Researcher: The target is the molybdopterin synthase sulfur carrier subunit from Protostomia.

Target sequence: MSVDVHVLLFAKCRELAKTSTATINVPSEILASELLEKLVEKFDLTSIKDNIILALNEVYIENLNDRIVLKKGDEIAIIPPISGG

Starting binder: SDIDLPEPAFMRIVEKIRKIPPGDAERGLAALRRLAKKISGANLIFLINHLPELSKDPANRPIAVRAFNVFIRGLIKKGYEAMAQ

Predicted complex (target, then binder):
Amino acid sequence: MSVDVHVLLFAKCRELAKTSTATINVPSEILASELLEKLVEKFDLTSIKDNIILALNEVYIENLNDRIVLKKGDEIAIIPPISGG
Amino acid sequence: SDIDLPEPAFMRIVEKIRKIPPGDAERGLAALRRLAKKISGANLIFLINHLPELSKDPANRPIAVRAFNVFIRGLIKKGYEAMAQ
Repeated sequence: MSVDVHVLLFAKCRELAKTSTATINVPSEILASELLEKLVEKFDLTSIKDNIILALNEVYIENLNDRIVLKKGDEIAIIPPISGG
Repeated sequence: SDIDLPEPAFMRIVEKIRKIPPGDAERGLAALRRLAKKISGANLIFLINHLPELSKDPANRPIAVRAFNVFIRGLIKKGYEAMAQ
């Protein structure tokens, strides 16, 4: 089963994806790490993928081993790492 | 008319979060919400990237997660404001 979710992309993520917003279709129940992999592939984020921060409906996704449940219209924010020091 | 903060100011903000008392968390978080409205998206991304380290200490983790979500919400709100222009 899959659902459409809204995606917001900031700063470097926005630059790499060439958009600030999109809608994507994803499995409605998915491992957070698998969701990250789909986002990285869709939005060309490979160069920063190890340090991307995700939030679902304004709430930080802390553990990539968690299984998350998505509903139509849910919002995923993709927040890049700070630039390398 | 966002404000850009210098790097030493970020560390003072992180230390201020660490010191929010459990019995007065709402006042401290309200101050962070006001700050999030004033500073730039880049400053918010920097703060967001700093908070995972703060949450490693179990004593700080509950307040760190709440502060993290305040800054994420602020960043998302700025994103929508930018798209509305």

Modeller: Every structure and every effect on binding here is a computed prediction, not a measurement.

Researcher: How would binding shift if the binder took on glutamate in place of Ile45 and methionine in place of Arg73?

Modeller: It would likely weaken sharply. In the starting design, our baseline, Ile45 on helix 3 rests against the target's Ile79 and Pro80, while Arg73 on helix 4 forms a salt bridge with target Glu58. The variant has no reliable placement. Charge on a nonpolar patch and a missing ion pair could both contribute.

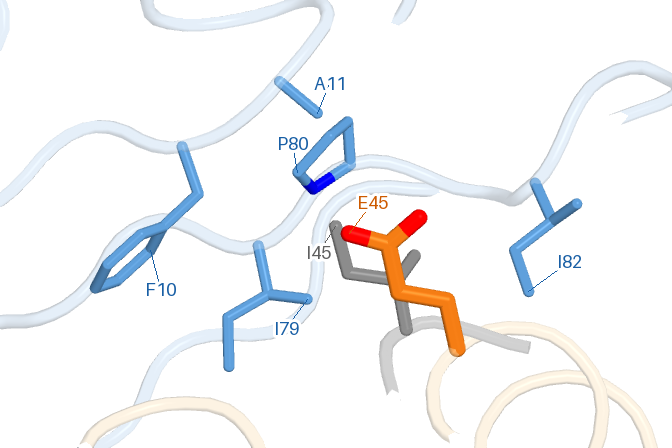
Glutamate (orange) in place of Ile45 (gray), near target Ile79 and Pro80 (blue). Each close-up shows one of several predicted models, with close polar atoms joined by dashes; a bond that most other predictions lack is treated as absent in the text.

Researcher: Is lysine in place of Arg61, with asparagine in place of Arg73, harmful or helpful?

Modeller: Harmful, by prediction. On helix 4, Lys61 preserves the salt bridge to target Glu62, but Asn73 replaces the bridge to target Glu58 with a hydrogen bond. Binder Ile45 and Asn69 also lose touch with target Pro80 and Val59 respectively, so the cost may be spread out.

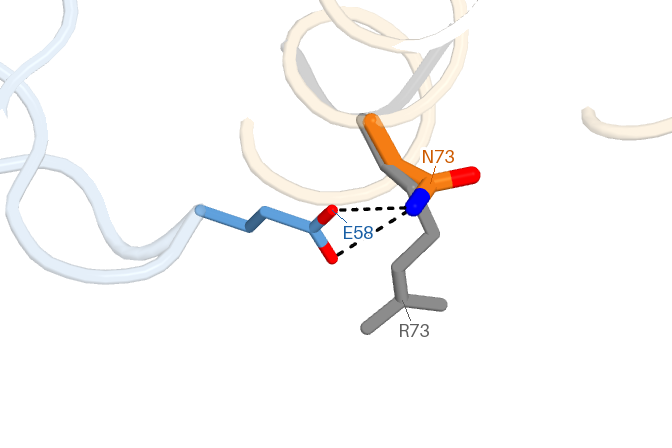
Asparagine in place of Arg73, beside target Glu58.

Researcher: Any binding benefit from leucine in place of Ile72?

Modeller: None, it's a large predicted liability. Ile72 on helix 4 nestles among target Ala55, Glu58, Tyr60 and Ile79. Leucine trades that tyrosine for target Val59, and the binder's Ile45 and Asn69 lose some packing. The side chains differ only in branching, so shape seems to matter here.

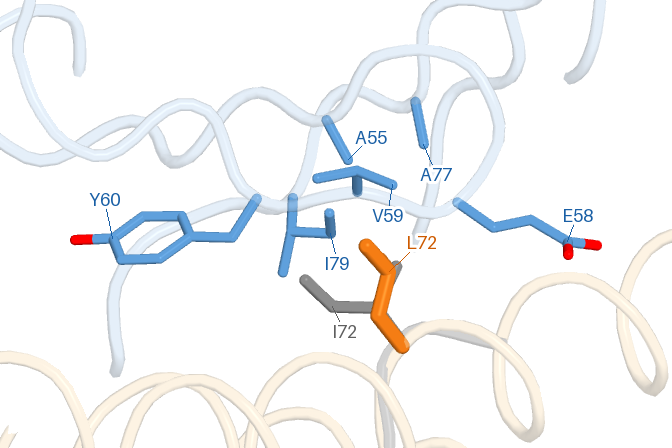
Leucine in place of Ile72, among target Ala55, Val59, Tyr60 and Ile79.

Researcher: How would binding shift with isoleucine in place of Asn69?

Modeller: It's expected to weaken greatly. Asn69 on helix 4 touches target Val59 and hydrogen-bonds to the backbone of target Tyr60. With isoleucine, no convincing complex emerges. A branched, nonpolar side chain may suit this polar spot poorly.

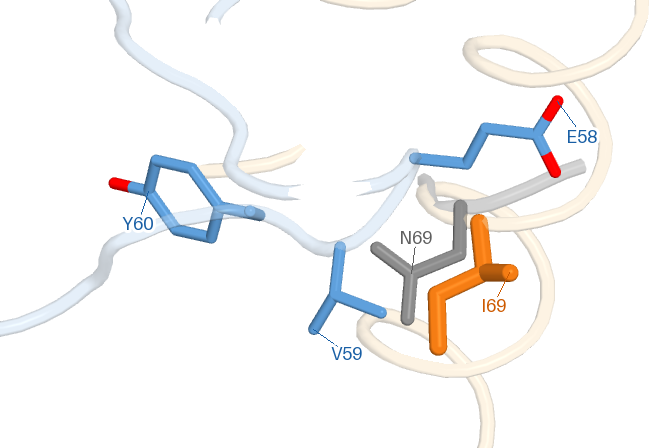
Isoleucine in place of Asn69, overlaid on the baseline pose near target Val59 and Tyr60.

Researcher: Does lysine in place of Ile48, with glutamate in place of Asn49, harm or help?

Modeller: It's predicted to harm severely. On helix 3, Ile48 lies against target Ile53 and Ile79, while Asn49 hydrogen-bonds to the backbone of target Pro80 and touches the adjoining Pro81 and Ile82. The variant's position is uncertain. Lysine may bury a charge, and glutamate cannot donate a hydrogen bond as asparagine can.

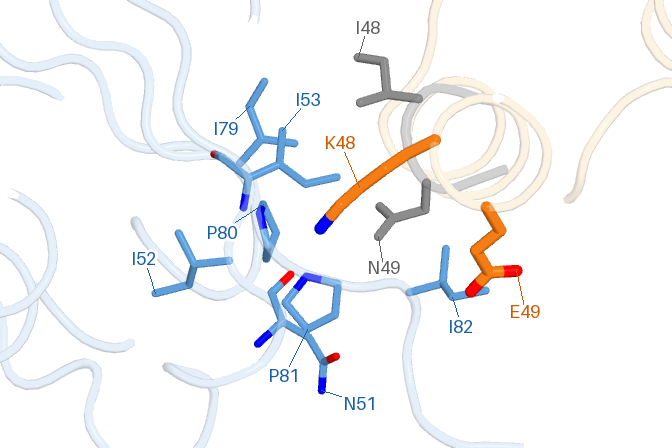
Lysine in place of Ile48 and glutamate in place of Asn49, overlaid on the baseline pose near target Ile53, Ile79 and Pro80.

Researcher: Any benefit from proline in place of Arg61 and glutamate in place of Arg73?

Modeller: None, the predicted loss is large. The two arginines pair with target Glu62 and Glu58 in the baseline, and the variant finds no dependable fit. Proline removes a charge and may disturb helix 4, while the new glutamate could repel target Glu58. Their effects can't be separated.

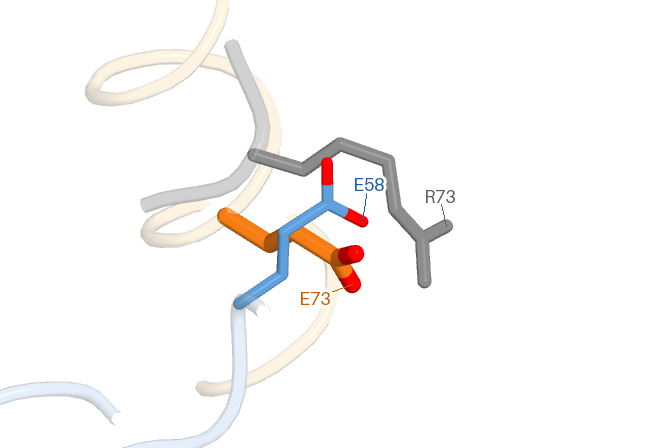
Glutamate in place of Arg73, overlaid on the baseline pose beside target Glu58.

Researcher: What would happen to binding with phenylalanine in place of Asn49 and lysine in place of Leu75?

Modeller: Modelled binding weakens greatly. Leu75 on helix 4 normally covers target Phe10 and Ile79, and this variant can't be placed with any certainty. Charge beside those nonpolar residues could be responsible, as could losing asparagine's hydrogen bond to the target backbone.

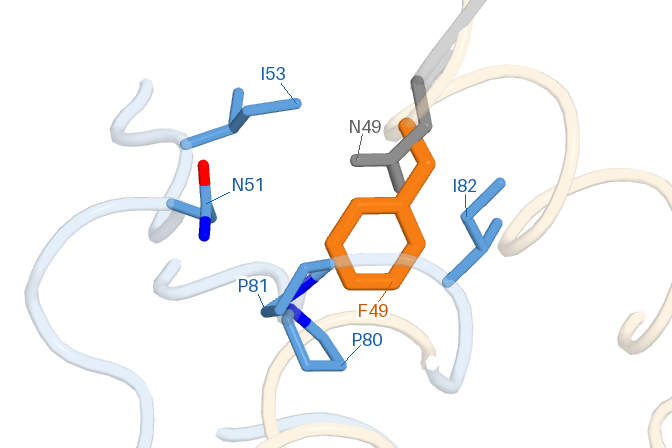
Phenylalanine in place of Asn49, overlaid on the baseline pose near target Pro80, Pro81 and Ile82.

Researcher: Is aspartate in place of Leu75 harmful or helpful?

Modeller: Very harmful, according to the prediction. This change alone leaves the binder without a trustworthy pose. Aspartate is short and charged, so it would probably cover target Phe10 and Ile79 poorly, and it would have to shed water with no polar partner to compensate.

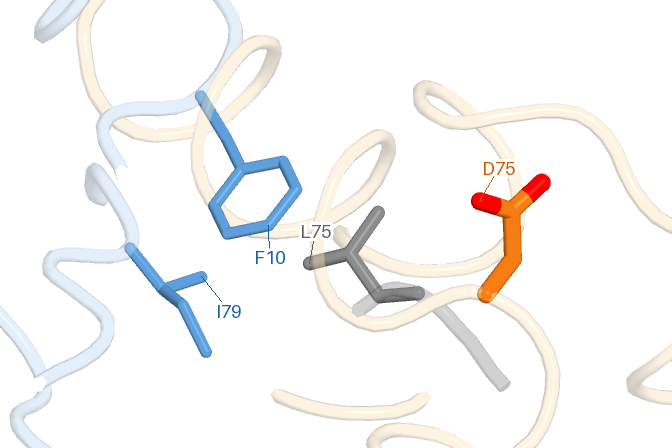
Aspartate in place of Leu75, overlaid on the baseline pose near target Phe10 and Ile79.

Researcher: Any gain from methionine in place of Asn49 and valine in place of Asn69?

Modeller: None, the pair is a major predicted liability. The binder sits differently, with Met49 against target Ile82 and Val69 against target Glu58 and Ala77. Neither side chain keeps its predecessor's hydrogen bond to the target backbone, which suggests that polar contacts at these positions help orient the binder.

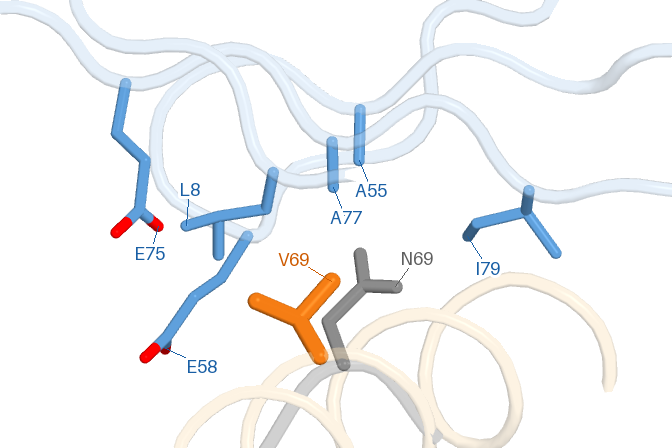
Valine in place of Asn69, with the baseline binder overlaid on the variant's pose near target Glu58 and Ala77.

Researcher: How would binding shift with aspartate in place of Tyr80?

Modeller: It's predicted to weaken. Tyr80 on helix 4 leans on target Leu8 and hydrogen-bonds to target Glu75, whereas aspartate makes no lasting contact. It is probably too short to reach, and its charge is a poor match for that glutamate.

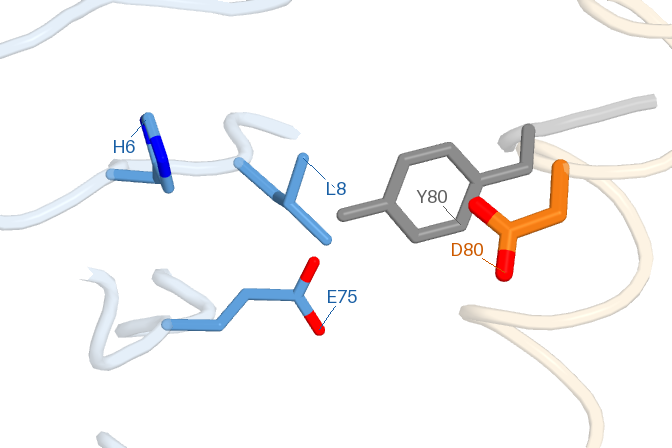
Aspartate in place of Tyr80, near target Leu8 and Glu75.

Researcher: Does glutamate in place of Ile48, with arginine in place of Ile76, harm or help?

Modeller: It does great harm to computed binding. Ile76 on helix 4 fits among target Leu8, Phe10, Glu58 and Ala77, and Ile48 covers two target isoleucines. No clear binding arrangement emerges for the variant. Both changes bring charge to largely nonpolar surfaces, so either could be the cause.

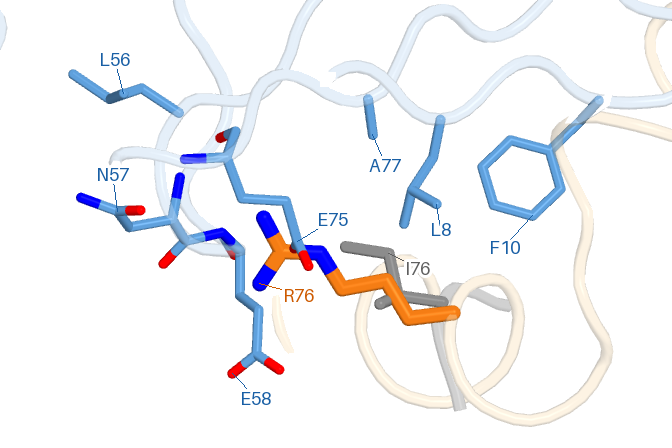
Arginine in place of Ile76, overlaid on the baseline pose near target Leu8, Phe10, Glu58 and Ala77.

Researcher: Any binding benefit from methionine in place of Gly41 and arginine in place of Pro52?

Modeller: Yes, a predicted benefit, and both changes enter the baseline. On helix 3, Gly41 has no consistent target contact and Pro52 only grazes target Tyr60. Met41 now reaches target Phe10, although binder Ile76 loses touch with that ring. Arg52 lies along target Asn51, Ile53 and Tyr60 and hydrogen-bonds to the backbone of that asparagine. The longer side chains seem to widen the interface, and removing proline may also ease the helix, but neither change can be credited alone.

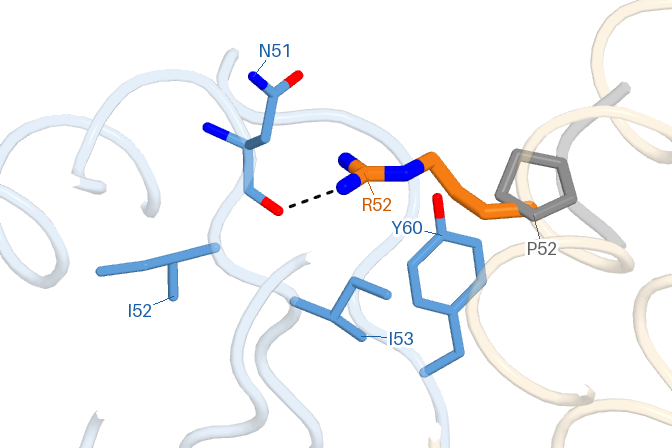
Arginine in place of Pro52, near target Asn51, Ile53 and Tyr60.

Researcher: How would binding shift if this baseline took on threonine in place of Asn49?

Modeller: It's expected to weaken. Threonine still touches target Pro81, but hydrogen-bonds to the backbone of target Ile82 instead of Pro80. Binder Ile45 likewise trades target Pro80 for Ile82. Asparagine's reach seems to match this loop better, so being polar may not be enough.

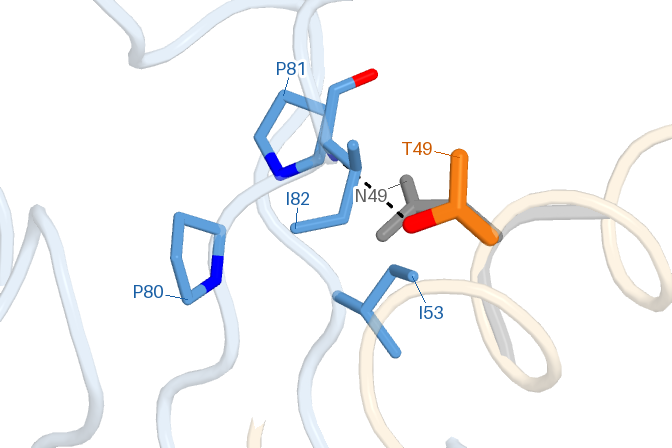
Threonine in place of Asn49, beside target Pro80, Pro81 and Ile82.

Researcher: Is tyrosine in place of Asn49, with phenylalanine in place of Ile76, harmful or helpful?

Modeller: Severely harmful, as modelled. Tyr49 gains contact with target Ile53 but gives up the backbone bond to target Pro80, while Phe76 adds target Glu75 to its neighbours. Binder Arg52 loses its hold on target Asn51, and binder Ile45 leaves target Pro80. The bulky rings may push the helices out of their preferred fit.

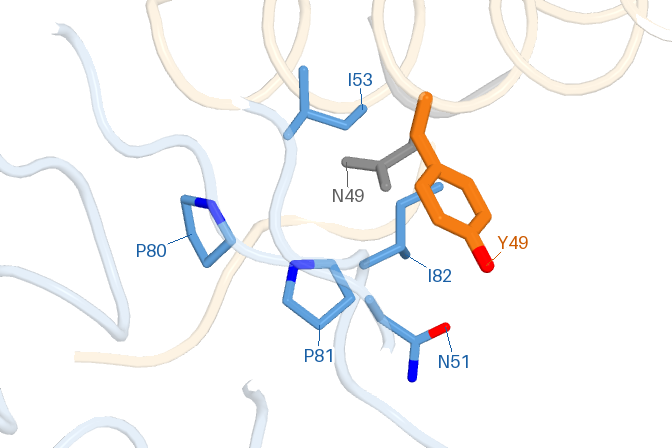
Tyrosine in place of Asn49, near target Ile53, Pro81 and Ile82.

Researcher: Any benefit from arginine in place of Asn69 and lysine in place of Tyr80?

Modeller: Yes, predicted binding improves, and this becomes the baseline. Arg69 exchanges asparagine's contacts with target Val59 and Tyr60 for a salt bridge to target Glu58. Lys80 gives up tyrosine's packing on target Leu8 and forms a salt bridge with target Glu75. Binder Phe68 also loses contact with target Ile53. Together, the new charge pairs appear to outweigh what is lost.

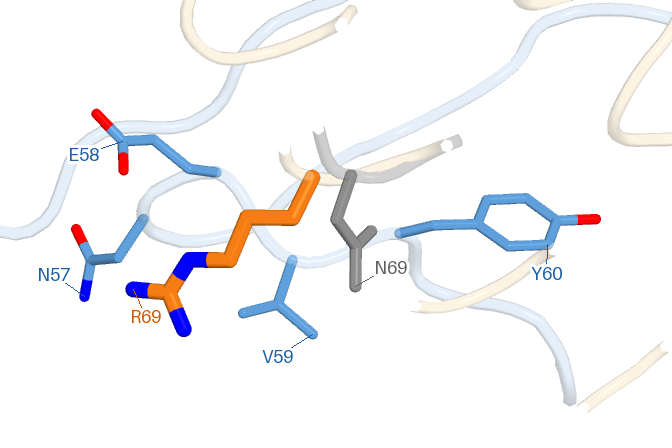
Arginine in place of Asn69, near target Glu58, Val59 and Tyr60.

Researcher: What would methionine in place of Phe68 do to binding?

Modeller: It's predicted to strengthen it, so Met68 joins the baseline. Both side chains rest on target Tyr60 from helix 4. Binder Arg69 gains contact with target Val59, while binder Arg52 and Ile72 lose packing against target Asn51 and Tyr60 respectively. A flexible side chain may settle more easily here, but the contacts don't clearly explain the gain.

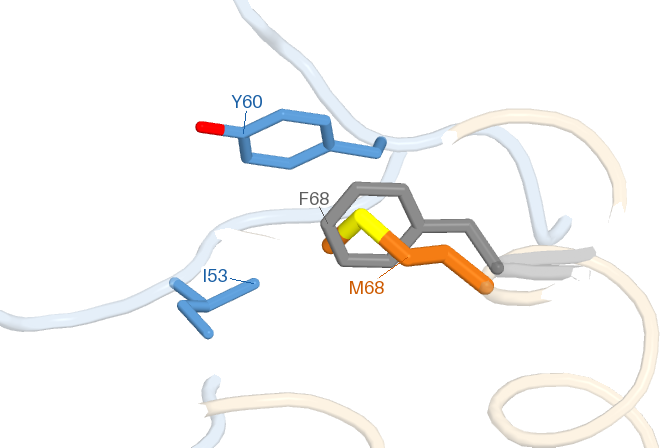
Methionine in place of Phe68, near target Ile53 and Tyr60.

Researcher: Is glutamine in place of both Ile48 and Lys80 harmful or helpful?

Modeller: Harmful, by a wide predicted margin. Gln48 only skims target Ile53 and Ile79, and Gln80 hardly reaches target Glu75. Binder Ile72 and Ile76 lose contact with target Ile79 and Glu58 respectively. New packing against target Phe10, Ile53 and Tyr60 apparently can't make up for a loosened nonpolar patch and a missing salt bridge.

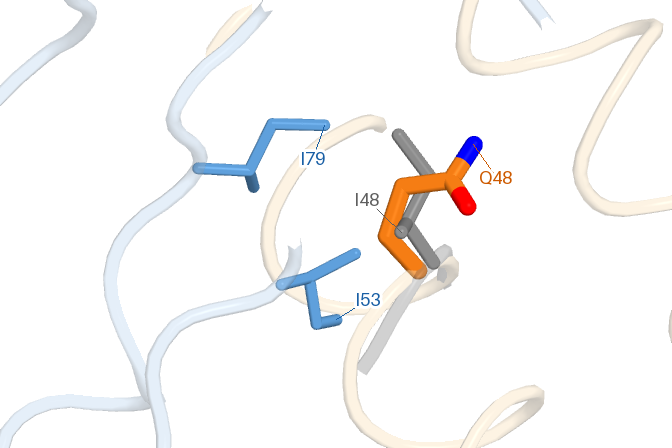
Glutamine in place of Ile48, near target Ile53 and Ile79.

Researcher: Any binding benefit from leucine in place of Met83?

Modeller: No predicted benefit and no harm, so the baseline keeps methionine. Met83 on helix 4 touches target Thr21, while leucine just brushes target Ser20 and Thr21. This contact near the binder's end seems to contribute little.

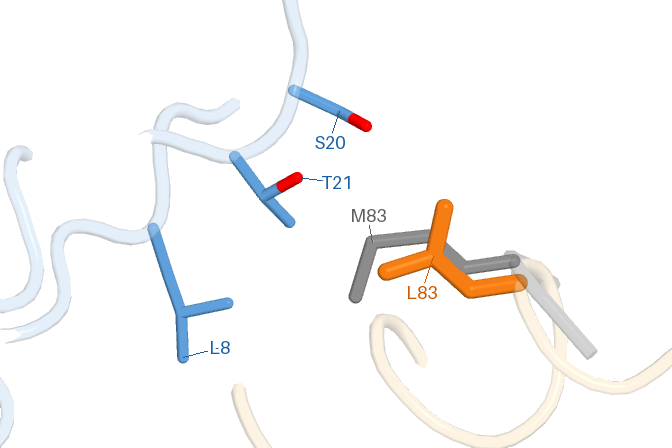
Leucine in place of Met83, near target Ser20 and Thr21.

Researcher: How would binding shift with lysine in place of Arg73 and methionine in place of Ile76?

Modeller: It's expected to stay about the same, and the baseline stands. Lys73 touches target Glu58 without the salt bridge. Met76 keeps target Glu58 and Ala77 but trades target Leu8 for Glu75. Binder Met41, Ile72 and Lys80 pick up contacts with target Phe10, Tyr60 and Leu8 respectively, so gains and losses may cancel.

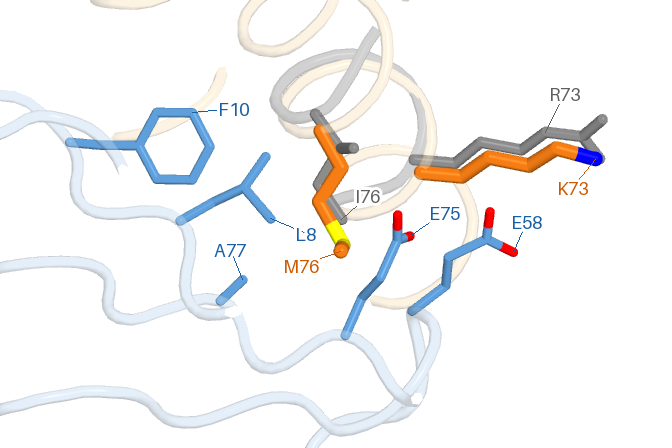
Lysine in place of Arg73 and methionine in place of Ile76, near target Leu8, Glu58, Glu75 and Ala77.

Researcher: Which design is best overall?

Modeller: The one carrying Met41, Arg52, Met68, Arg69 and Lys80. Its predicted binding is far better than the starting design's, and its interface is modelled with confidence, though Met41 no longer makes a steady target contact.

Final binder: SDIDLPEPAFMRIVEKIRKIPPGDAERGLAALRRLAKKISMANLIFLINHLRELSKDPANRPIAVRAMRVFIRGLIKKGKEAMAQ

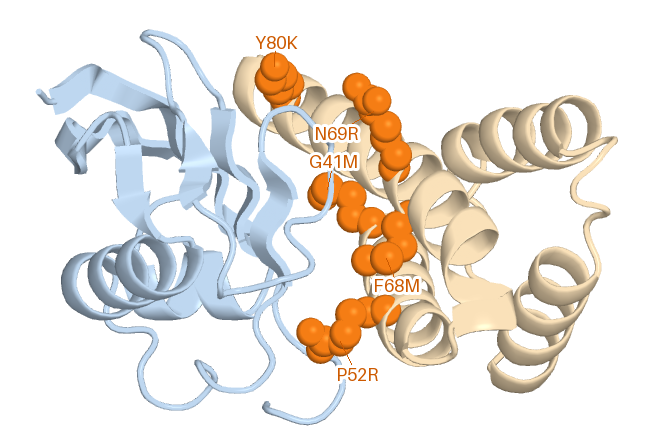
The final complex, with the target pale blue, the binder pale orange and the side chains that differ from the start as orange spheres.

Researcher: What does this target want from a binder?

Modeller: The predictions favor nonpolar side chains at binder positions 45, 48, 72, 75 and 76, covering the target's strands around Leu8, Phe10, Ile53 and Ile79. Position 72 prefers isoleucine to leucine, and position 68 prefers methionine to phenylalanine. Around that patch, they favor Asn49 and Arg52, which hydrogen-bond to the target backbone, and positive side chains at 61, 69, 73 and 80, facing target Glu62, Glu58 and Glu75. Several of these preferences rest on paired changes, including Arg52, which comes with Met41. Position 83 accepts leucine as well as methionine.

They disfavor charged or polar side chains on the nonpolar patch, acidic ones facing the target's glutamates, isoleucine or valine at 69, and replacing Asn49.